# A nanobody against an archaeal flavodoxin-like domain-containing protein

Target, a flavodoxin-like domain-containing protein from Archaea: METLITYDSAKGDAGKVAKAICSGIKQMGFTDVNCKAADKVTAADLQRADVWIMGSPSGFLAGRRIIKVIGGAPRDSNVKGFAFDTRLPGANIGPSEKIAMAMSAKGVDVMGKTYFSLGPGNALIEGEEELAVAYGRNLVNRFR

Starting nanobody, numbered sequentially rather than by an antibody scheme: EVQLVESGGGLVQAGGSLRLSCVASGITLSDKRMAWYRQPPGNERDWVATIESRLTAYADSVKGRFTVSRDNAKNTLYLQMNSLEPEDTATYYCWDFEHAIWGQGTLVTVSS

Modelled complex:
């Protein structure tokens, strides 16, 4: 079981969330986890992974880099997908919706969507990083 | 409108326990991300605990002593505080991430 976690590096701490999720998965003994910024993801990374976890911060043109990564992948109905975004409190929608739709269009089995909240300076609100670690630990229950 | 009302604070001796409640109106708490924060006298608000669905996370200073939970039937968020220490003295607030609102707070004083 190999997991790819990728994120858009734009301001909004999606990378911090991705690394926290990665940490949570590794804490459960799943060491085949590859966490990379979207611009570092290769076609081989996408083809090897059984699980895709992909996220982006909110903002202007949010999610486009992740959608472009997904668009470059072959269709594959054997991949399980999870989408996330980071967003300001009070926002009801974020780029995880478009990311999930792009995965689904590629035949990925989208298992879930989530978000993490930002405060001043588009930095994670205190506690959200710890929740992302817990999210990663819980995700392994969905790998099989 | 959306309101959060905290209660259950009071004076307690070190080592004691309290359960705080946060009753929501105008929203349904079911599975939504909610948190407890606290503000010690003369200090900034500090994060205590977050709950979303069945996921929980805690500040290091309260792990093993505090438990966040909710009762969907009563539309109420709880914070069970055990083994209280004087440093837990603060006004405790609940926070609704979706609407970006705070409650009014409930004061907890832990005496030595």
């Amino acid at each position: 079981m190999e997991t790819l976690i990728t994120y858009d590096s734009a301001k909004g701490d999606a990378g911090k969330v991705a690394k926290a999720i990665c940490s949570g998965i590794k804490q459960m003994g799943f060491t085949d986890v590859n966490c990379k910024a979207a611009d570092k993801v290769t076609a081989a990374d996408l083809q090897r992974a059984d699980v895709w976890i992909m996220g982006s911060p909110s903002g202007f043109l949010a999610g486009r880099r992740i959608i472009k990564v997904i668009g470059g992948a072959p269709r594959d109905s054997n991949v399980k997908g999870f989408a996330f975004d980071t967003r300001l409190p009070g926002a009801n929608i974020g780029p995880s919706e478009k990311i999930a739709m792009a995965m689904s269009a590629k035949g990925v089995d989208v298992m879930g969507k989530t978000y993490f909240s930002l405060g001043p300076g588009n930095a994670l609100i205190e506690g959200e990083e710890e929740l992302a670690v817990a999210y990663g630990r819980n995700l392994v229950n969905r790998f099989r | 409108e959306v309101q959060l009302v905290e209660s259950g604070g009071g004076l307690v001796q070190a080592g004691g326990s309290l359960r705080l409640s946060c009753v929501a109106s105008g929203i349904t708490l079911s599975d939504k991300r909610m948190a407890w924060y606290r503000q010690p006298p003369g200090n900034e608000r500090d994060w205590v605990a977050t709950i979303e669905s069945r996921l929980t996370a805690y500040a290091d200073s309260v792990k093993g002593r505090f438990t966040v939970s909710r009762d969907n039937a009563k539309n109420t968020l709880y914070l069970q505080m055990n083994s209280l220490e004087p440093e837990d003295t603060a006004t405790y607030y609940c926070w609704d991430f979706e609407h970006a609102i705070w409650g009014q707070g409930t004061l907890v004083t832990v005496s030595s």

All structures and effects on binding described here came from a prediction model, not from laboratory measurement.

## The CDR3 loop

The first design put leucine in place of Phe97 and valine in place of Ala100, and was predicted to bind far more loosely than the starting nanobody, which remained the reference for comparison. In the binder's CDR3, Phe97 had rested against the target's Ser117 and Glu128 and shared a backbone hydrogen bond with its Gly90, while Ala100 had touched its Pro89. The variant could not be placed reliably on the target. Leucine may have been a poor substitute for the flat ring, but the two changes were not separated.

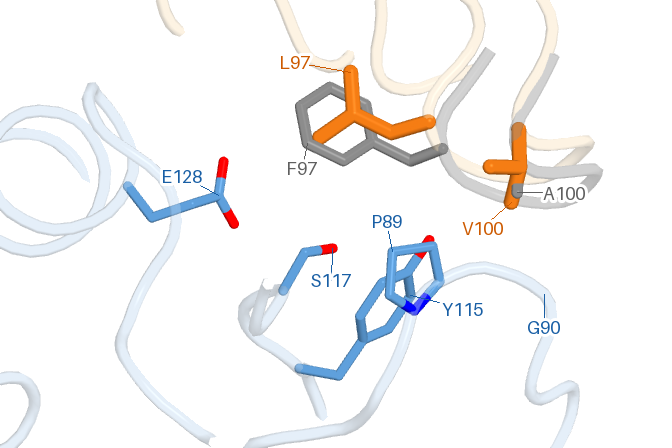
Leucine in place of Phe97 and valine in place of Ala100 near target Pro89, Ser117 and Glu128, with old side chains gray, new ones orange and target residues blue. Each close-up shows one of several predicted models, with close polar atoms joined by dashes; the text counts only contacts that most of the models share.

With serine in place of Thr28 and glutamine in place of Ala100, modeling suggested that the binder gained affinity, and both changes entered the reference. Position 28, in CDR1, made no lasting contact before or after. Gln100 lay against the target's Pro89, as alanine had. Elsewhere, binder Phe97 reached target Ile125, while binder Arg33, Tyr37 and Trp95 lost contacts with target Phe116, Glu126 and Pro89, respectively. These shifts did not clearly explain the gain.

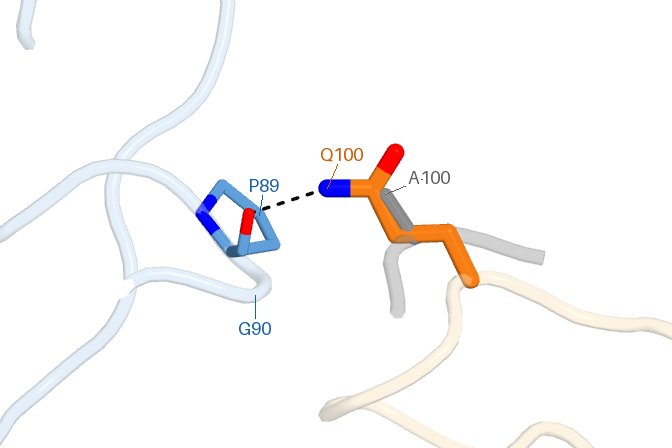
Glutamine in place of Ala100, beside target Pro89 and Gly90.

## The target's helix and neighboring strand

The design with valine in place of Thr50 was predicted to be a far worse binder than the reference. Thr50, in CDR2, had sat against Leu131 of the target's helix, and the variant had no dependable binding position. Valine is nearly the same shape as threonine, with a methyl where the hydroxyl was, so the hydroxyl probably mattered, although it showed no hydrogen bond to the target.

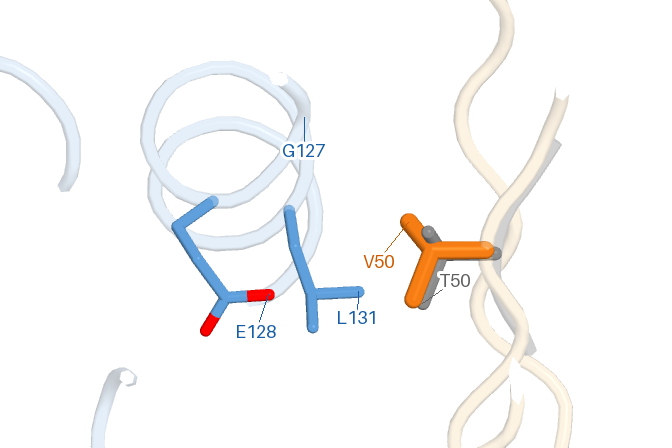
Valine in place of Thr50, near target Gly127, Glu128 and Leu131.

Serine in place of Arg33, together with tryptophan in place of Phe97, yielded a much looser binder in the model. Arg33, in CDR1, had formed a salt bridge with the target's Glu128, hydrogen-bonded to the backbone of its Tyr115, and leaned on Tyr115 and Leu131. Serine lacks that reach and charge, and tryptophan might have crowded the adjacent site, but the complex was too uncertain to show either effect.

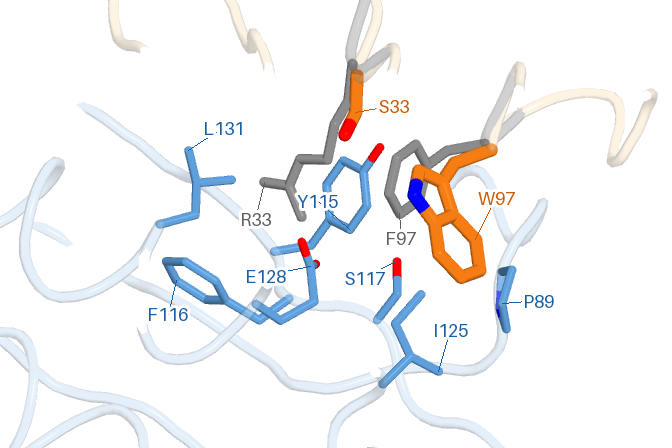
Serine in place of Arg33 and tryptophan in place of Phe97, overlaid on the reference pose near target Tyr115, Ser117 and Glu128.

Given threonine in place of Leu55, the binder lost much of its computed affinity. Leu55, in CDR2, had lain against Tyr135 and Asn138 on the target's helix. No trustworthy arrangement emerged for the variant, whose shorter, more polar side chain presumably covered the tyrosine less well.

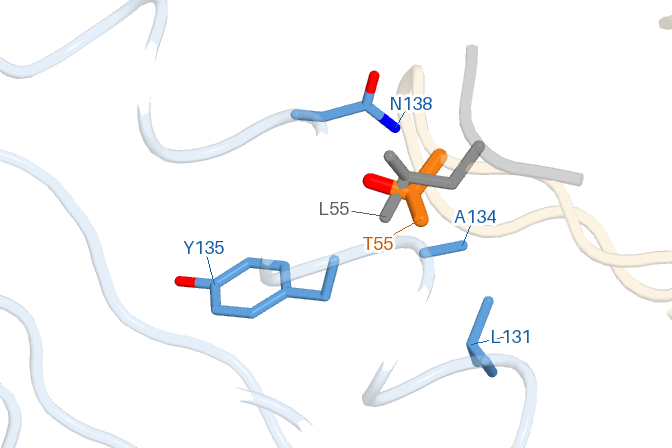
Threonine in place of Leu55, near target Ala134, Tyr135 and Asn138.

The variant with glycine in place of Phe97 was expected to bind far worse than the reference. The ring had touched the target's Ser117, Ile125 and Glu128, whereas glycine kept no steady hold on anything. This single change suggested that the ring supplied important packing, though glycine may also have made CDR3 floppier.

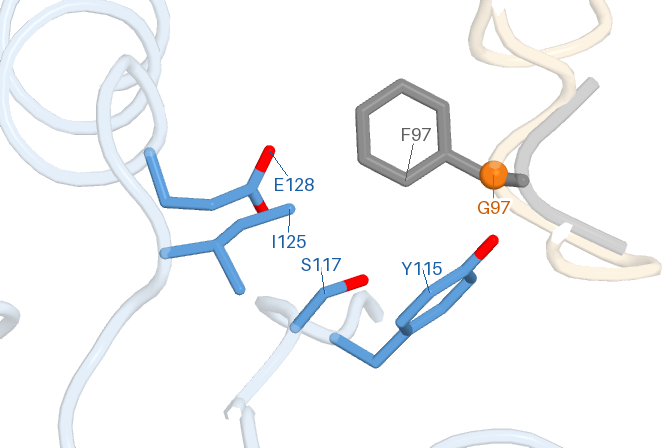
Glycine in place of Phe97, near target Ser117, Ile125 and Glu128.

Glycine in place of Leu55 and aspartate in place of Glu98 gave far looser predicted binding. The leucine that had met the target's Tyr135 and Asn138 was gone, and the model could not settle on a complex. Binder Glu98 had only grazed target Asn92, making position 55 the likelier, though unproven, cause.

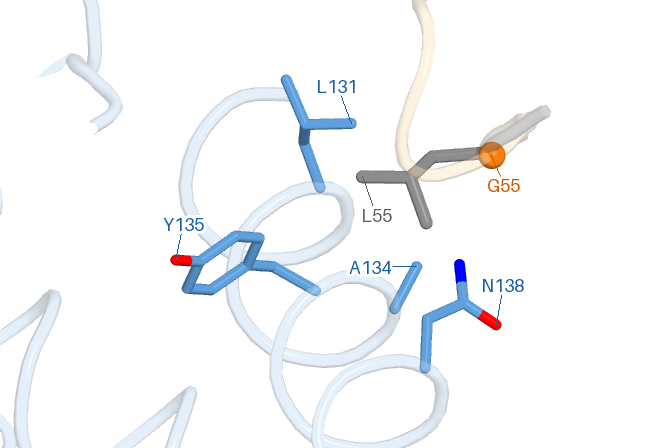
Glycine in place of Leu55, near target Tyr135 and Asn138.

With aspartate in place of Glu52, the binder gained modeled affinity, and this design became the reference. The CDR2 glutamate had merely brushed the target's Thr114 and Leu131, while aspartate settled against Leu131. Aspartate keeps the negative charge but is one methylene shorter, so the benefit probably came from fit.

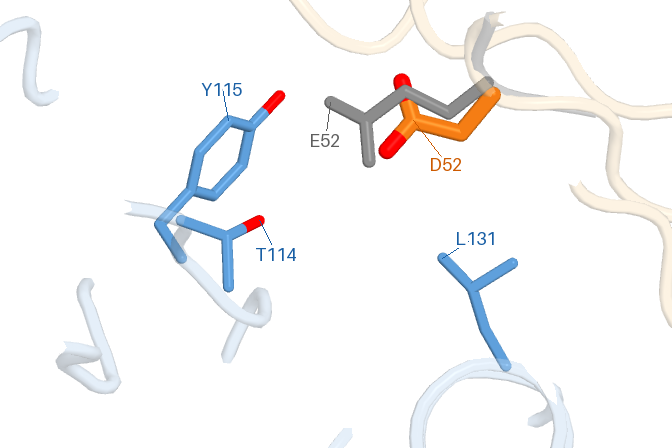
Aspartate in place of Glu52, near target Thr114, Tyr115 and Leu131.

## CDR1 opposite Tyr115 and Glu128

A design carrying only serine in place of Arg33 was computed to be a far worse binder than the reference. Without the arginine's links to the target's Glu128 and Tyr115, it had no reliable placement. This change was thus enough for a large loss even without the earlier tryptophan at position 97.

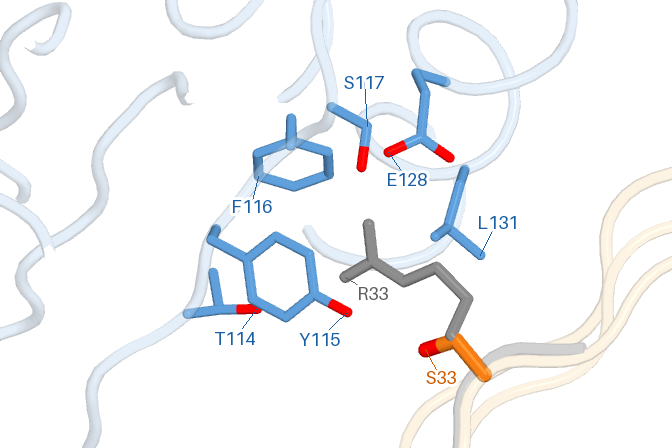
Serine in place of Arg33, overlaid on the reference pose near target Tyr115, Glu128 and Leu131.

Aspartate in place of Arg33, with asparagine in place of Gln100, was predicted to loosen binding greatly. The variant's geometry was uncertain, but an acid facing the target's Glu128 would plausibly turn attraction into repulsion. In this reference, Gln100 had touched target Pro89 and hydrogen-bonded to the backbone of target Gly90, so shortening it may have added to the loss.

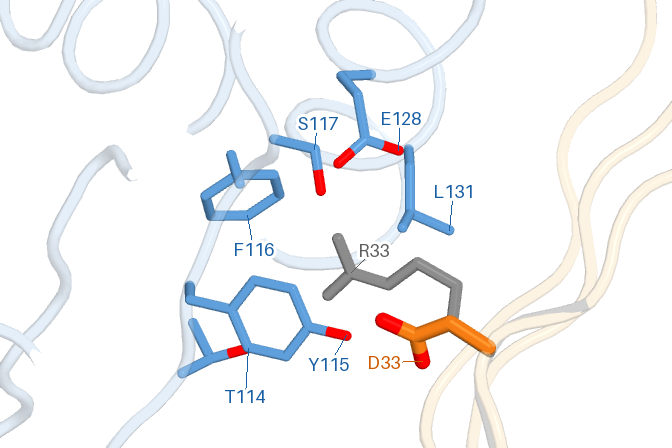
Aspartate in place of Arg33, overlaid on the reference pose near target Tyr115 and Glu128.

Modeling suggested that, with proline in place of Arg33 and leucine in place of Phe97, affinity fell sharply. Both original side chains had met the target's Glu128, and no convincing complex formed without them. Proline offers neither charge nor a hydrogen-bond donor, and leucine has no ring, but their shares of the loss were unknown.

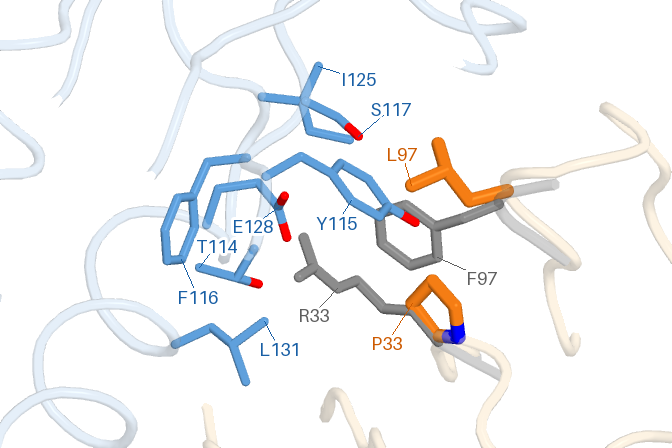
Proline in place of Arg33 and leucine in place of Phe97, overlaid on the reference pose near target Tyr115, Ser117 and Glu128.

The design with glutamine in place of Arg33 was a far poorer binder than the reference in the prediction. It could not be docked with confidence. Glutamine is fairly long and can donate hydrogen bonds, so the result pointed to arginine's positive charge, its extra reach, or both.

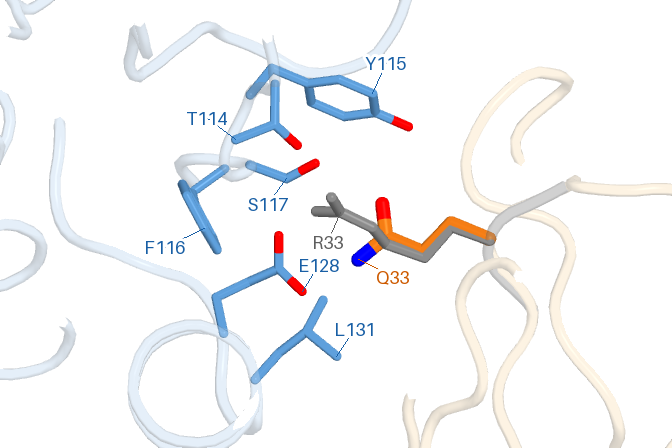
Glutamine in place of Arg33, overlaid on the reference pose near target Tyr115 and Glu128.

## CDR2 along the helix

Isoleucine in place of Leu55 and alanine in place of Gln100 yielded predicted binding about equal to that of the reference, and the pair was not kept. Ile55 held the target's Tyr135 and Asn138 and added Ala134. Ala100 still touched target Pro89 but lost the hydrogen bond to Gly90. Meanwhile, binder Tyr37 and Phe97 regained hydrogen bonds to the target backbone at Glu126 and Gly90, and binder Trp95 returned to Pro89. Gains and losses may have canceled.

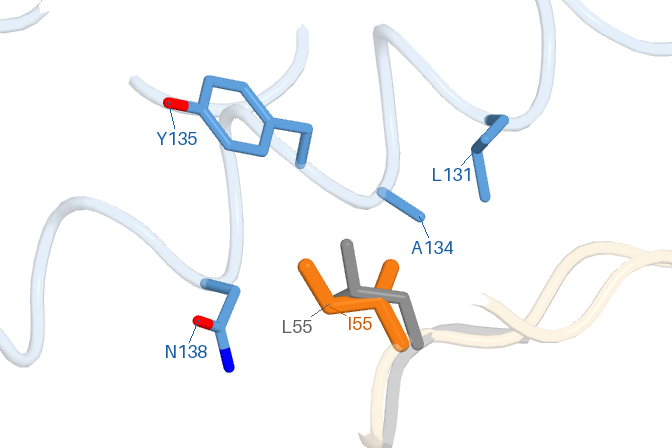
Isoleucine in place of Leu55, near target Ala134, Tyr135 and Asn138.

With isoleucine in place of both Leu29 and Leu55, the binder gained computed affinity, and both changes passed into the reference. Ile55 again added the target's Ala134, this time with binder Gln100 retained. Position 29, in CDR1, had no persistent target contact in either form. Broader hydrophobic contact with the helix was a plausible reason, but an indirect effect of Ile29 could not be excluded.

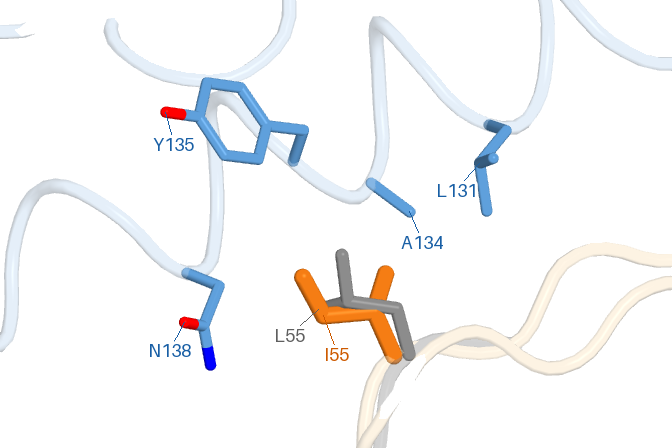
Isoleucine in place of Leu55, with target Leu131, Ala134, Tyr135 and Asn138.

The variant with glutamate in place of Asp52 and phenylalanine in place of Ile55 was predicted to bind far worse than the reference. Glu52 once more only skimmed the target's Thr114 and Leu131. Phe55 kept the helix contacts and added Leu131, while binder Gln100 lost its packing against target Gly90. Undoing the earlier change at position 52 probably contributed, and the ring's own effect was not isolated.

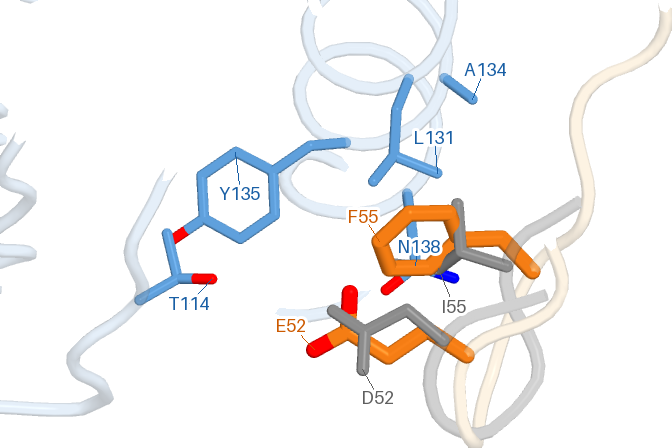
Glutamate in place of Asp52 and phenylalanine in place of Ile55, near target Thr114, Leu131 and Tyr135.

Phenylalanine in place of Asp52 yielded a looser binder in the model. The ring lay against the target's Tyr115 and Leu131, binder Ile55 also reached Leu131, and binder Arg33 gained packing against Glu128. However, Arg33 lost its contact with Leu131 and a hydrogen bond it had been making to target Thr114, and framework Trp47 lost its backbone hydrogen bond to target Glu126. The larger residue seemed to add packing at the expense of hydrogen bonds elsewhere.

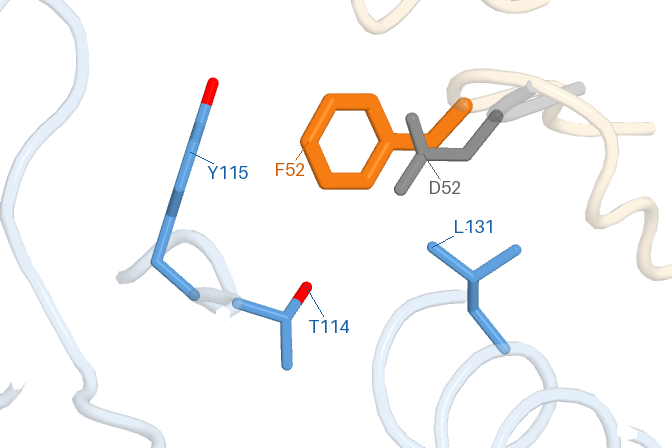
Phenylalanine in place of Asp52, near target Thr114, Tyr115 and Leu131.

Modeling indicated a large loss of affinity with isoleucine in place of Arg33 and serine in place of Thr50. Both original residues had touched the target's Leu131, and the variant's position was unresolved. Isoleucine cannot reproduce arginine's polar bonds, and serine lacks threonine's methyl. Since every other design without Arg33 had fared similarly, this said little about serine at position 50.

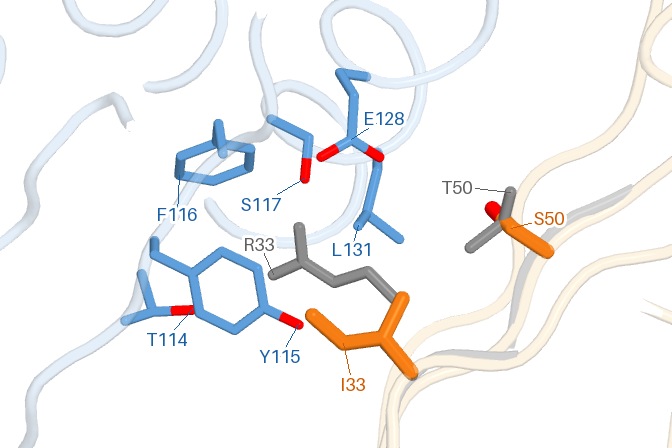
Isoleucine in place of Arg33 and serine in place of Thr50, overlaid on the reference pose near target Tyr115, Glu128 and Leu131.

The design with methionine in place of Asp52 and valine in place of Thr56 was expected to be a worse binder than the reference. Met52 touched the target's Leu131 and Tyr135, while position 56 only grazed its Ala134 either way. As with Phe52, binder Arg33 lost its hold on target Thr114 and Leu131, and binder Trp47 lost its hydrogen bond to Glu126. The repetition suggested that bulk at position 52 was responsible, though valine may have contributed.

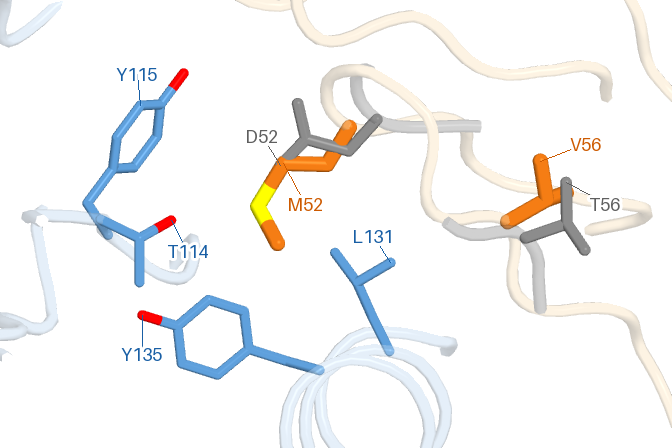
Methionine in place of Asp52 and valine in place of Thr56, near target Thr114, Leu131 and Tyr135.

## The interface as a whole

The best design carried Ser28, Ile29, Asp52, Ile55 and Gln100. Its complex was modeled with confidence, and it was predicted to bind far better than the starting nanobody.

Its sequence: EVQLVESGGGLVQAGGSLRLSCVASGISISDKRMAWYRQPPGNERDWVATIDSRITAYADSVKGRFTVSRDNAKNTLYLQMNSLEPEDTATYYCWDFEHQIWGQGTLVTVSS

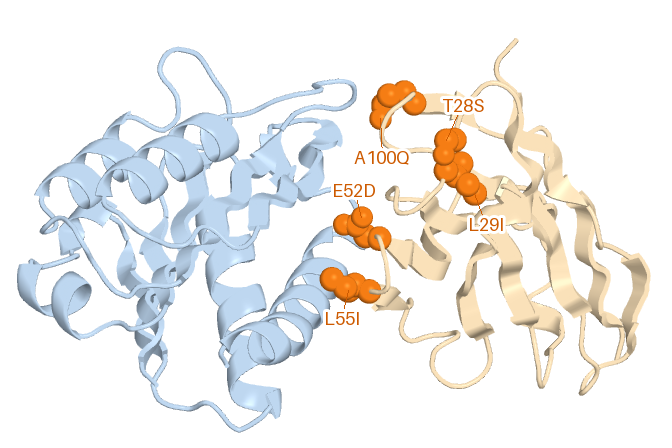
The whole final complex, with the target pale blue, the binder pale orange and side chains that differ from the start as orange spheres.

The predictions favored arginine at binder position 33, where a long, positive side chain paired with the target's Glu128 and hydrogen-bonded to Thr114 and the Tyr115 backbone. Beside it, they favored phenylalanine at 97 against target Ser117 and Glu128. Along the helix, they preferred threonine at 50 and a short aspartate at 52 against target Leu131, and isoleucine or leucine at 55 against target Tyr135 and Asn138. Gln100 covered the target's Pro89 and Gly90, though its benefit was never isolated. Binder Trp47 and Ala57 completed the interface around target Glu130 and were never varied.

The predictions argued against replacing Arg33, removing the ring at 97, using valine at 50, shrinking 55, or lengthening 52. They also showed that extra contact was no guarantee of improvement, since designs that touched more of the target at position 52 but lost hydrogen bonds elsewhere were predicted to bind less well.